# Mutating a minibinder against a four-helix bundle copper-binding protein

The target was a four-helix bundle copper-binding protein from Bacteroidota, and the binder was a helical design of 93 residues.

Target sequence: MENHEELIKKLLDCALACEHCATMCLQEEDVKMMAGCISLDRDCADICFQATRLLKRDSTLGLQYLLICEEACRLCAEECSKHKHEHCQACAAACIACAEACHLYHKPIRQE

Starting design: NKEIERLIKEIEEVLKRIAEKLEILKKYGDPADYELILAKYERVLKFFEDVLEILKENGVPNEKEAKFIIRNLEVALMNARYVEDLVEDALSQ

Predicted complex (target, then binder):
């Protein structure tokens, strides 16, 4: 339950950071160099927003969808971390935190 | 920078374990799992190697450069650990 609420906060933070980052990348003079970042930002934002909706509905698809969400966040974090723009670095940080939260949510609990 | 050295060593150890486990998966595992996980391993490895190249070319980083490098290495470490979990899951099947 607390992991569920914390995960939603990270998903929303990530989605908003990605949406902002894609928008800021379009304003950069090196926008052509930002194409990979923009593409992954838009995918990651869409997927993270949808994940929050599924979790709030207690959808039976929510847990499976987090596997896709985790992958999108990890790809976005890698791409955005390559770029020194502050919005890229902020997005990468939000994405890796979100990916880690998604991972822990699905990881089997071991009895030890 | 001691934090940078620590992160590099830890990433190298994780990547080595992944490579060893991928050789096992190649021989005994599902080929589709092998190809998928290999691609993820190679992406993380390339990302890590690119960060190491920055260090090699730039020498001793200033404080801002060190922060940038540490953040990239942290992403590499966390994604490497993810790939290790994937290969371990595939081998447990």
């Amino acid at each position: 339950m607390e992991n569920h609420e914390e995960l939603i906060k990270k998903l929303l933070d990530c989605a908003l950071a990605c949406e902002h980052c894609a928008t800021m990348c379009l304003q950069e003079e090196d926008v052509k160099m930002m194409a990979g970042c923009i593409s992954l930002d838009r995918d990651c934002a869409d997927i993270c927003f949808q994940a929050t909706r599924l979790l709030k509905r207690d959808s039976t698809l929510g847990l499976q969808y987090l596997l896709i969400c985790e992958e999108a966040c990890r790809l976005c974090a890698e791409e955005c971390s390559k770029h020194k723009h502050e919005h890229c670095q902020a997005c990468a940080a939000a994405c890796i935190a979100c990916a880690e939260a998604c991972h822990l949510y699905h990881k089997p609990i071991r009895q030890e | 920078n001691k934090e940078i050295e620590r992160l590099i060593k830890e990433i190298e150890e994780v990547l080595k374990r992944i490579a060893e486990k991928l050789e096992i998966l190649k021989k005994y595992g599902d080929p589709a799992d092998y190809e998928l996980i290999l691609a993820k391993y190679e992406r993380v490895l390339k990302f890590f190697e690119d960060v190491l190249e920055i260090l090699k070319e730039n020498g001793v980083p200033n404080e801002k450069e060190a922060k940038f490098i540490i953040r990239n290495l942290e992403v590499a470490l966390m994604n490497a650990r993810y790939v290790e979990d994937l290969v371990e899951d595939a081998l447990s099947q």

All structures and mutation effects were inferred from computational predictions, and none was measured.

In the starting model, binder helix 2 brought K40 and R43 against target E71, and R43 and F47 against target E78. Helix 3 ran along the target, from binder F68 beside target K84, through hydrogen bonds between binder N72 and target S81, to binder D85 at target H103. Each step mutated the reference, meaning the best design so far, and only a mutation that improved on it was carried forward.

## 1. E35→K

Binder E35, on helix 2, had no stable contact with the target. Applied to this binder, E35→K was predicted to be neutral for binding. The lysine found no steady partner either, which probably explained why reversing the charge mattered so little.

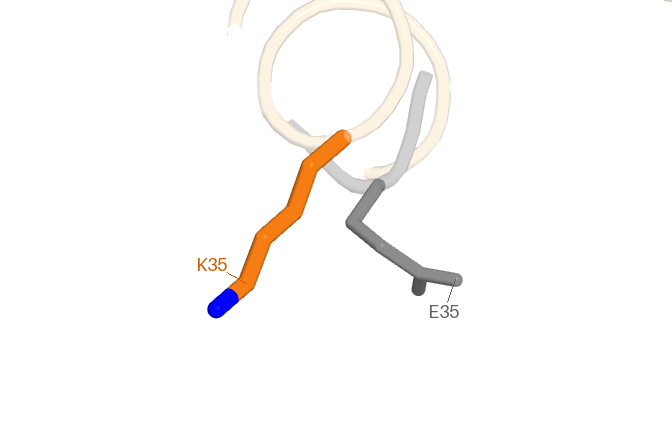
E35→K, with the old side chain gray and the new one orange; target residues, blue in close-ups, are too distant to appear here. Throughout, dashed lines are the polar contacts of just the one model drawn; the text goes by what most predictions agree on, which may be fewer bonds.

## 2. Y82→E

Binder Y82, on helix 3, lay against target E70 and R74 and hydrogen-bonded to target E71. For the Y82→E variant, predicted affinity declined. The glutamate formed a salt bridge with target R74 but left E70 and E71, while binder R43 and M78 also lost contacts. One ion pair apparently could not make up for removing a broad ring and adding negative charge near two target acids.

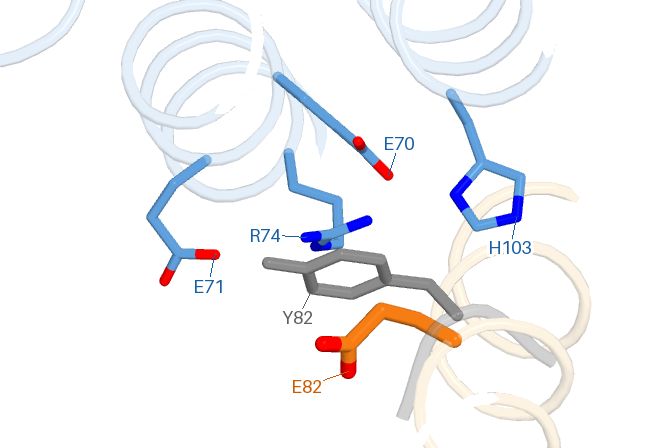
Y82→E beside target E70, E71, R74 and H103.

## 3. F68→K

Binder F68, on helix 3, rested against target K82, K84 and Q89. The F68→K variant's modelled affinity was far lower than that of the reference. The new lysine only grazed target K84 and Q89. The ring had probably covered the hydrocarbon stems of the target lysines, a job poorly suited to a flexible chain of like charge.

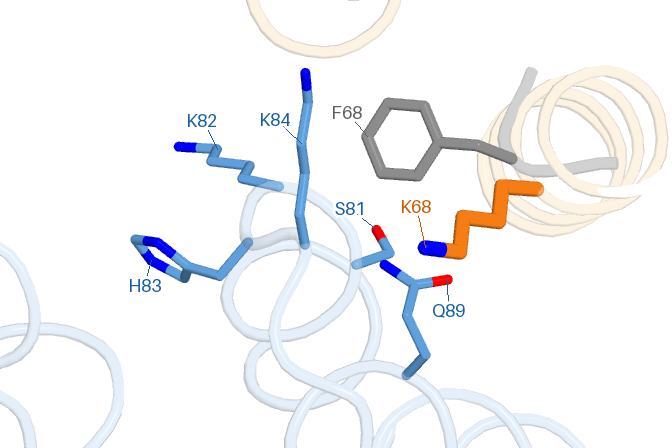
F68→K with target S81, K82, H83, K84 and Q89.

## 4. N79→I

Binder N79, on helix 3, hydrogen-bonded to target R74 and E78 and leaned on R74. The computed effect of N79→I was to weaken binding greatly. The binder adopted a different pose, with the isoleucine against target L12, L16 and F49. Replacing the amide with a hydrocarbon likely removed a polar anchor for the original placement.

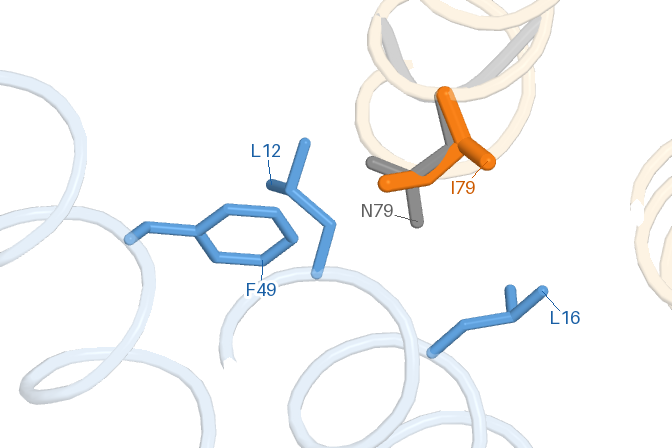
N79→I near target L12, L16 and F49, with the old binder laid onto the new pose.

## 5. V75→F

Binder V75, midway along helix 3, sat against target A77 and E78. V75→F was predicted to be highly detrimental to binding. The variant could not be placed reliably on the target, so its contacts were uncertain. A phenyl ring may simply have been too large for the space between the helices.

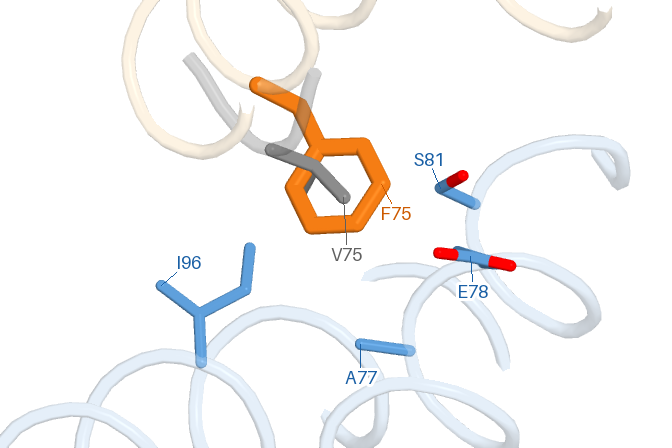
V75→F with target A77, E78, S81 and I96.

## 6. R43→F

Binder R43, on helix 2, formed salt bridges with target E71 and E78 and touched L75. For the R43→F variant, predicted affinity fell sharply. No trustworthy binding arrangement emerged. A plausible cause was the loss of a positive charge between two target glutamates, which a nonpolar ring could not satisfy.

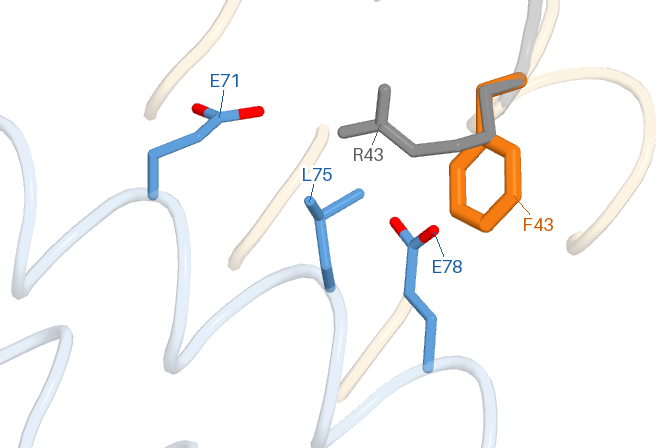
R43→F laid onto the earlier design's pose, beside target E71, L75 and E78.

## 7. Y82→R

The reference still had binder Y82 against target E70, E71 and R74. With Y82→R, modelled affinity was about the same. The arginine made a salt bridge with target E71 and lay along target R74 despite their like charges. Elsewhere, binder R71 and V75 gained packing, while binder K40 and R43 lost their bridges to target E71. These gains and losses may have cancelled.

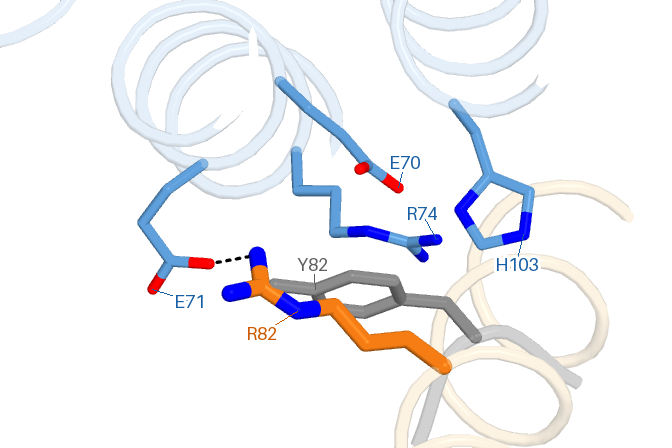
Y82→R among target E70, E71, R74 and H103.

## 8. F68→E

This step put an acid in place of the binder ring that touched target K82, K84 and Q89. F68→E was predicted to weaken binding severely. The glutamate made only glancing contact with target K84 and Q89, and binder N72 lost its hydrogen bond to the backbone of target S81. Since both charges fared badly here, lost ring packing seemed the common cause.

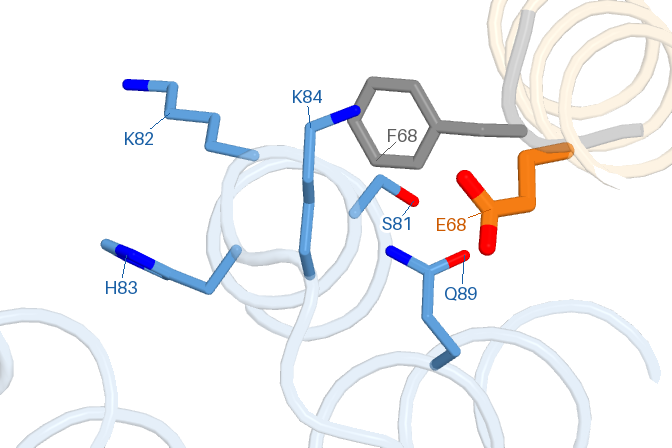
F68→E with target S81, K82, H83, K84 and Q89.

## 9. M78→S

Binder M78, on helix 3, lay against target I96 and E100. M78→S was predicted to be highly beneficial for binding, and the variant became the reference. The serine kept contact with target I96 and hydrogen-bonded to target R74 and E100, with its backbone also bonding to R74. Binder V75 now reached target I96 too. A small hydroxyl probably suited this charged patch better than a long nonpolar chain, and may have let the helices sit closer.

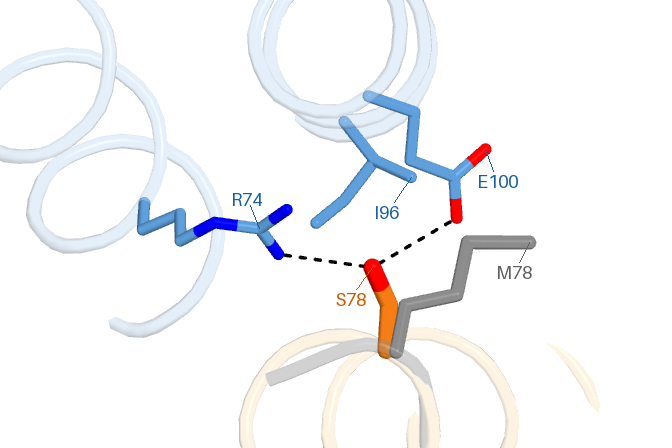
M78→S with target R74, I96 and E100.

## 10. Y82→W

In the new reference, binder Y82 still touched target E70 and R74 and hydrogen-bonded to E71. For the Y82→W variant, predicted affinity held steady. The tryptophan rested on target E71 and R74 without that hydrogen bond, and a salt bridge from binder D89 to target R110 was lost. The larger ring's packing may have compensated. Tyrosine was retained.

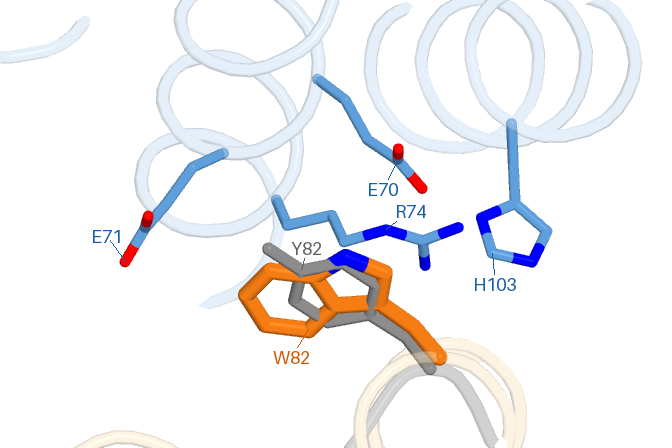
Y82→W beside target E70, E71, R74 and H103.

## 11. F47→H

Binder F47, on helix 2, contacted target E78 and K82. The F47→H variant's modelled affinity was higher than that of the reference, so the mutation was carried forward alongside M78→S. Histidine touched the same two residues. Binder E65 gained a salt bridge to target K84 and binder Y82 gained packing against target E71, while binder R43 lost its bridge to that glutamate. A more polar ring may have suited the charged neighbours, but the local contacts did not explain the gain.

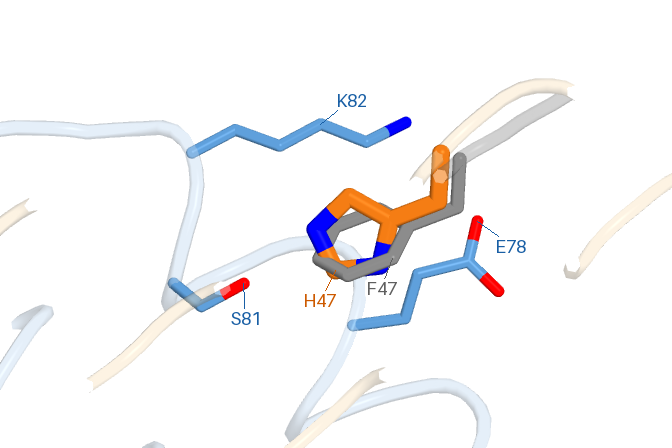
F47→H with target E78, S81 and K82.

## 12. D85→A

Binder D85, late in helix 3, touched and hydrogen-bonded to target H103. D85→A left computed binding essentially as it was. The alanine only brushed target H103 and R110, suggesting that the hydrogen bond at this edge of the interface had contributed little.

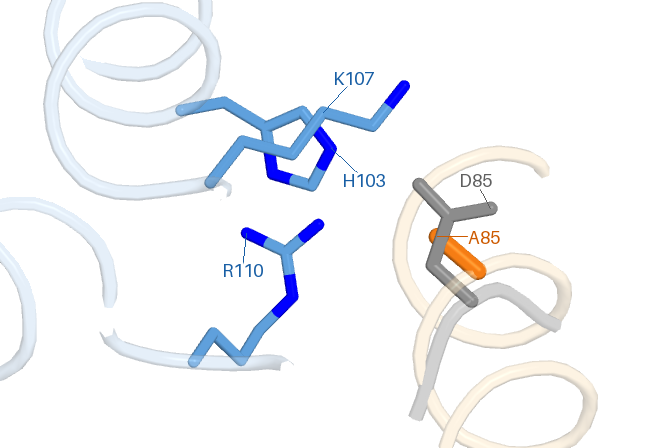
D85→A near target H103, K107 and R110.

## 13. Y82→W

With H47 and S78 in the binder, its Y82 contacted target E70, E71, R74 and H103, still hydrogen-bonding to E71. In this background, Y82→W was again predicted to be neutral. Tryptophan once more lay on target E71 and R74, so covering that pair seemed to matter more than the tyrosine hydroxyl.

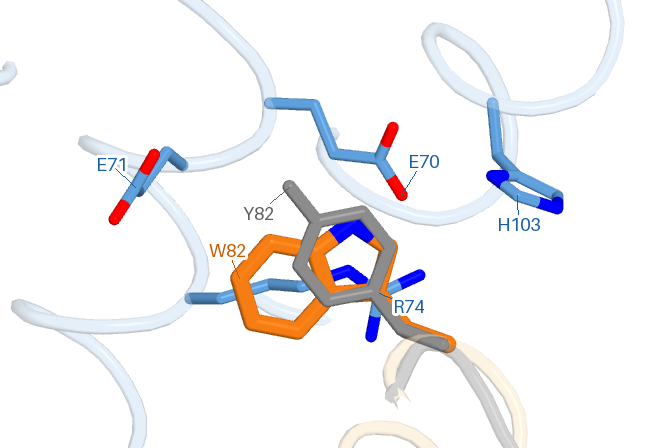
Y82→W with target E70, E71, R74 and H103.

## 14. E65→M

Binder E65, early in helix 3, formed a salt bridge with target K84. For the E65→M variant, predicted affinity dropped steeply. Methionine scarcely reached target K84, and binder Y82 lost its packing against target E71, although binder R71 gained contact with target Q89. The ion pair that appeared in step 11 probably helped secure this end of the helix.

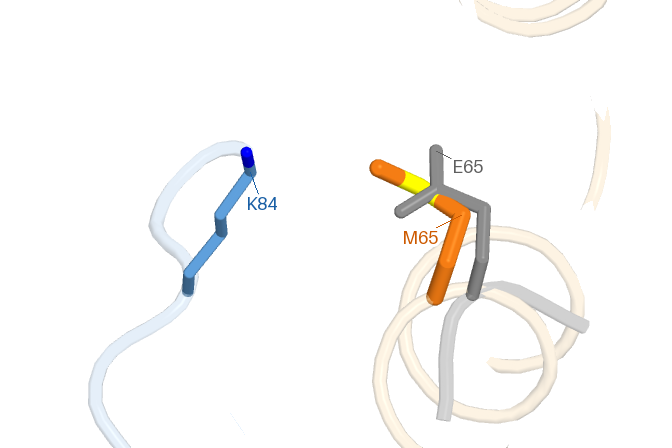
E65→M beside target K84.

## 15. K64→E

Binder K64, the adjacent residue on helix 3, had no lasting target contact. The K64→E variant's modelled affinity roughly matched that of the reference. The glutamate also stayed unpaired, suggesting that an acid in this region needed a partner within reach to be useful.

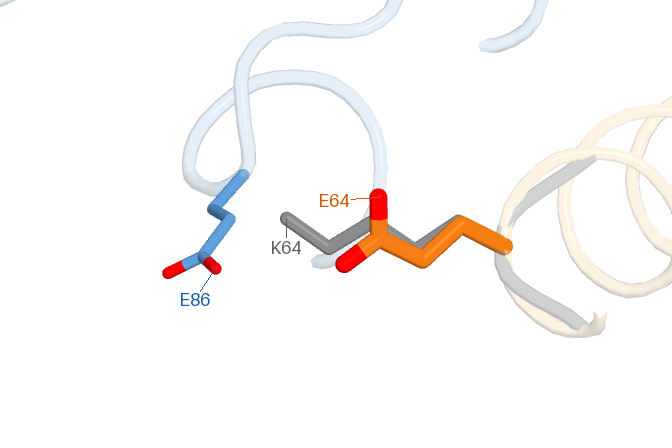
K64→E with target E86.

## 16. Y82→K

This step placed lysine where binder Y82 met target E70, E71, R74 and H103. The computed effect of Y82→K was to weaken binding greatly. The lysine formed a salt bridge with target E70 and touched R74, but the pose shifted. Binder R43 left target L75, binder E65 lost its bridge to target K84, and binder N79 lost its hydrogen bond to target R74.

Positive charge alone could not explain this, since arginine had been tolerated in the starting design. Tyrosine, tryptophan and arginine all offered a large flat group and reached target E71, which lysine and glutamate did not, and that may have been the distinction.

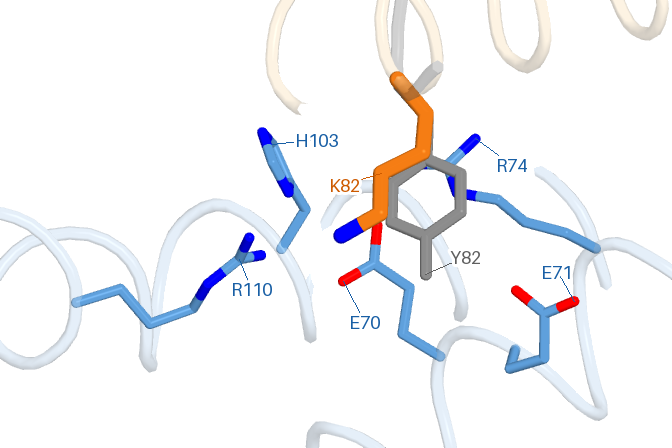
Y82→K with target E70, E71, R74, H103 and R110.

## 17. N79→K

In the reference, binder N79 touched and hydrogen-bonded to target R74. N79→K was predicted to be highly detrimental to binding. The lysine remained against target R74 without the hydrogen bond, and binder Y82 lost packing against target E71. Neither a lysine nor an isoleucine side chain could accept a hydrogen bond from arginine, a likely reason for both outcomes at this position.

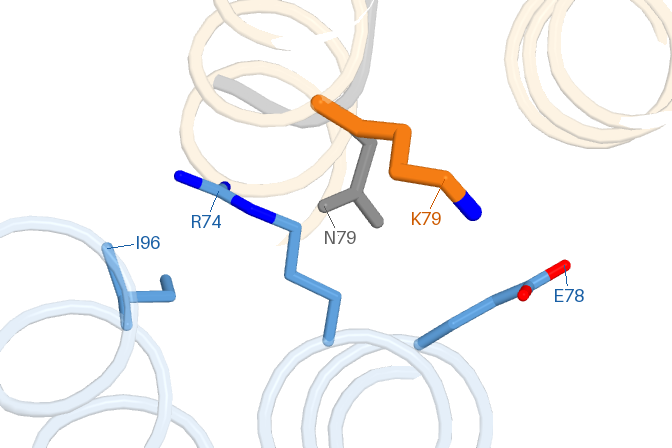
N79→K with target R74, E78 and I96.

## The resulting design

The best design carried F47→H + M78→S. It was predicted to bind far better than the start, with a confidently modelled interface.

Final sequence: NKEIERLIKEIEEVLKRIAEKLEILKKYGDPADYELILAKYERVLKHFEDVLEILKENGVPNEKEAKFIIRNLEVALSNARYVEDLVEDALSQ

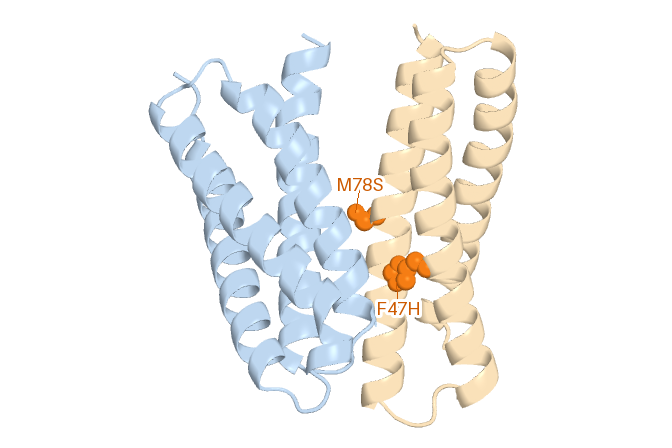
The final complex, with the target pale blue, the binder pale orange, and the changed side chains H47 and S78 as orange spheres.

## What this target wants from a binder

The predictions favored compact side chains at the centre of helix 3. Binder S78 hydrogen-bonded to target R74 and E100, binder N79 also bonded to R74, and binder V75 fitted against target A77, E78 and I96. On either side they favored broad, flat groups: a ring at binder position 68 against target K82 and K84, and tyrosine or tryptophan at binder position 82 over target E71 and R74, with arginine tolerated there in the starting design.

They also favored specific charge pairs, binder R43 with target E78 and binder E65 with target K84, and histidine over phenylalanine at binder position 47. Binder positions 35, 64 and 85 tolerated the one substitution tried at each.

The models argued against a bulky ring at binder position 75, methionine at 78, losing the hydrogen-bond acceptor at 79, lysine or glutamate at 68 or 82, and nonpolar replacements for the paired charges at 43 and 65.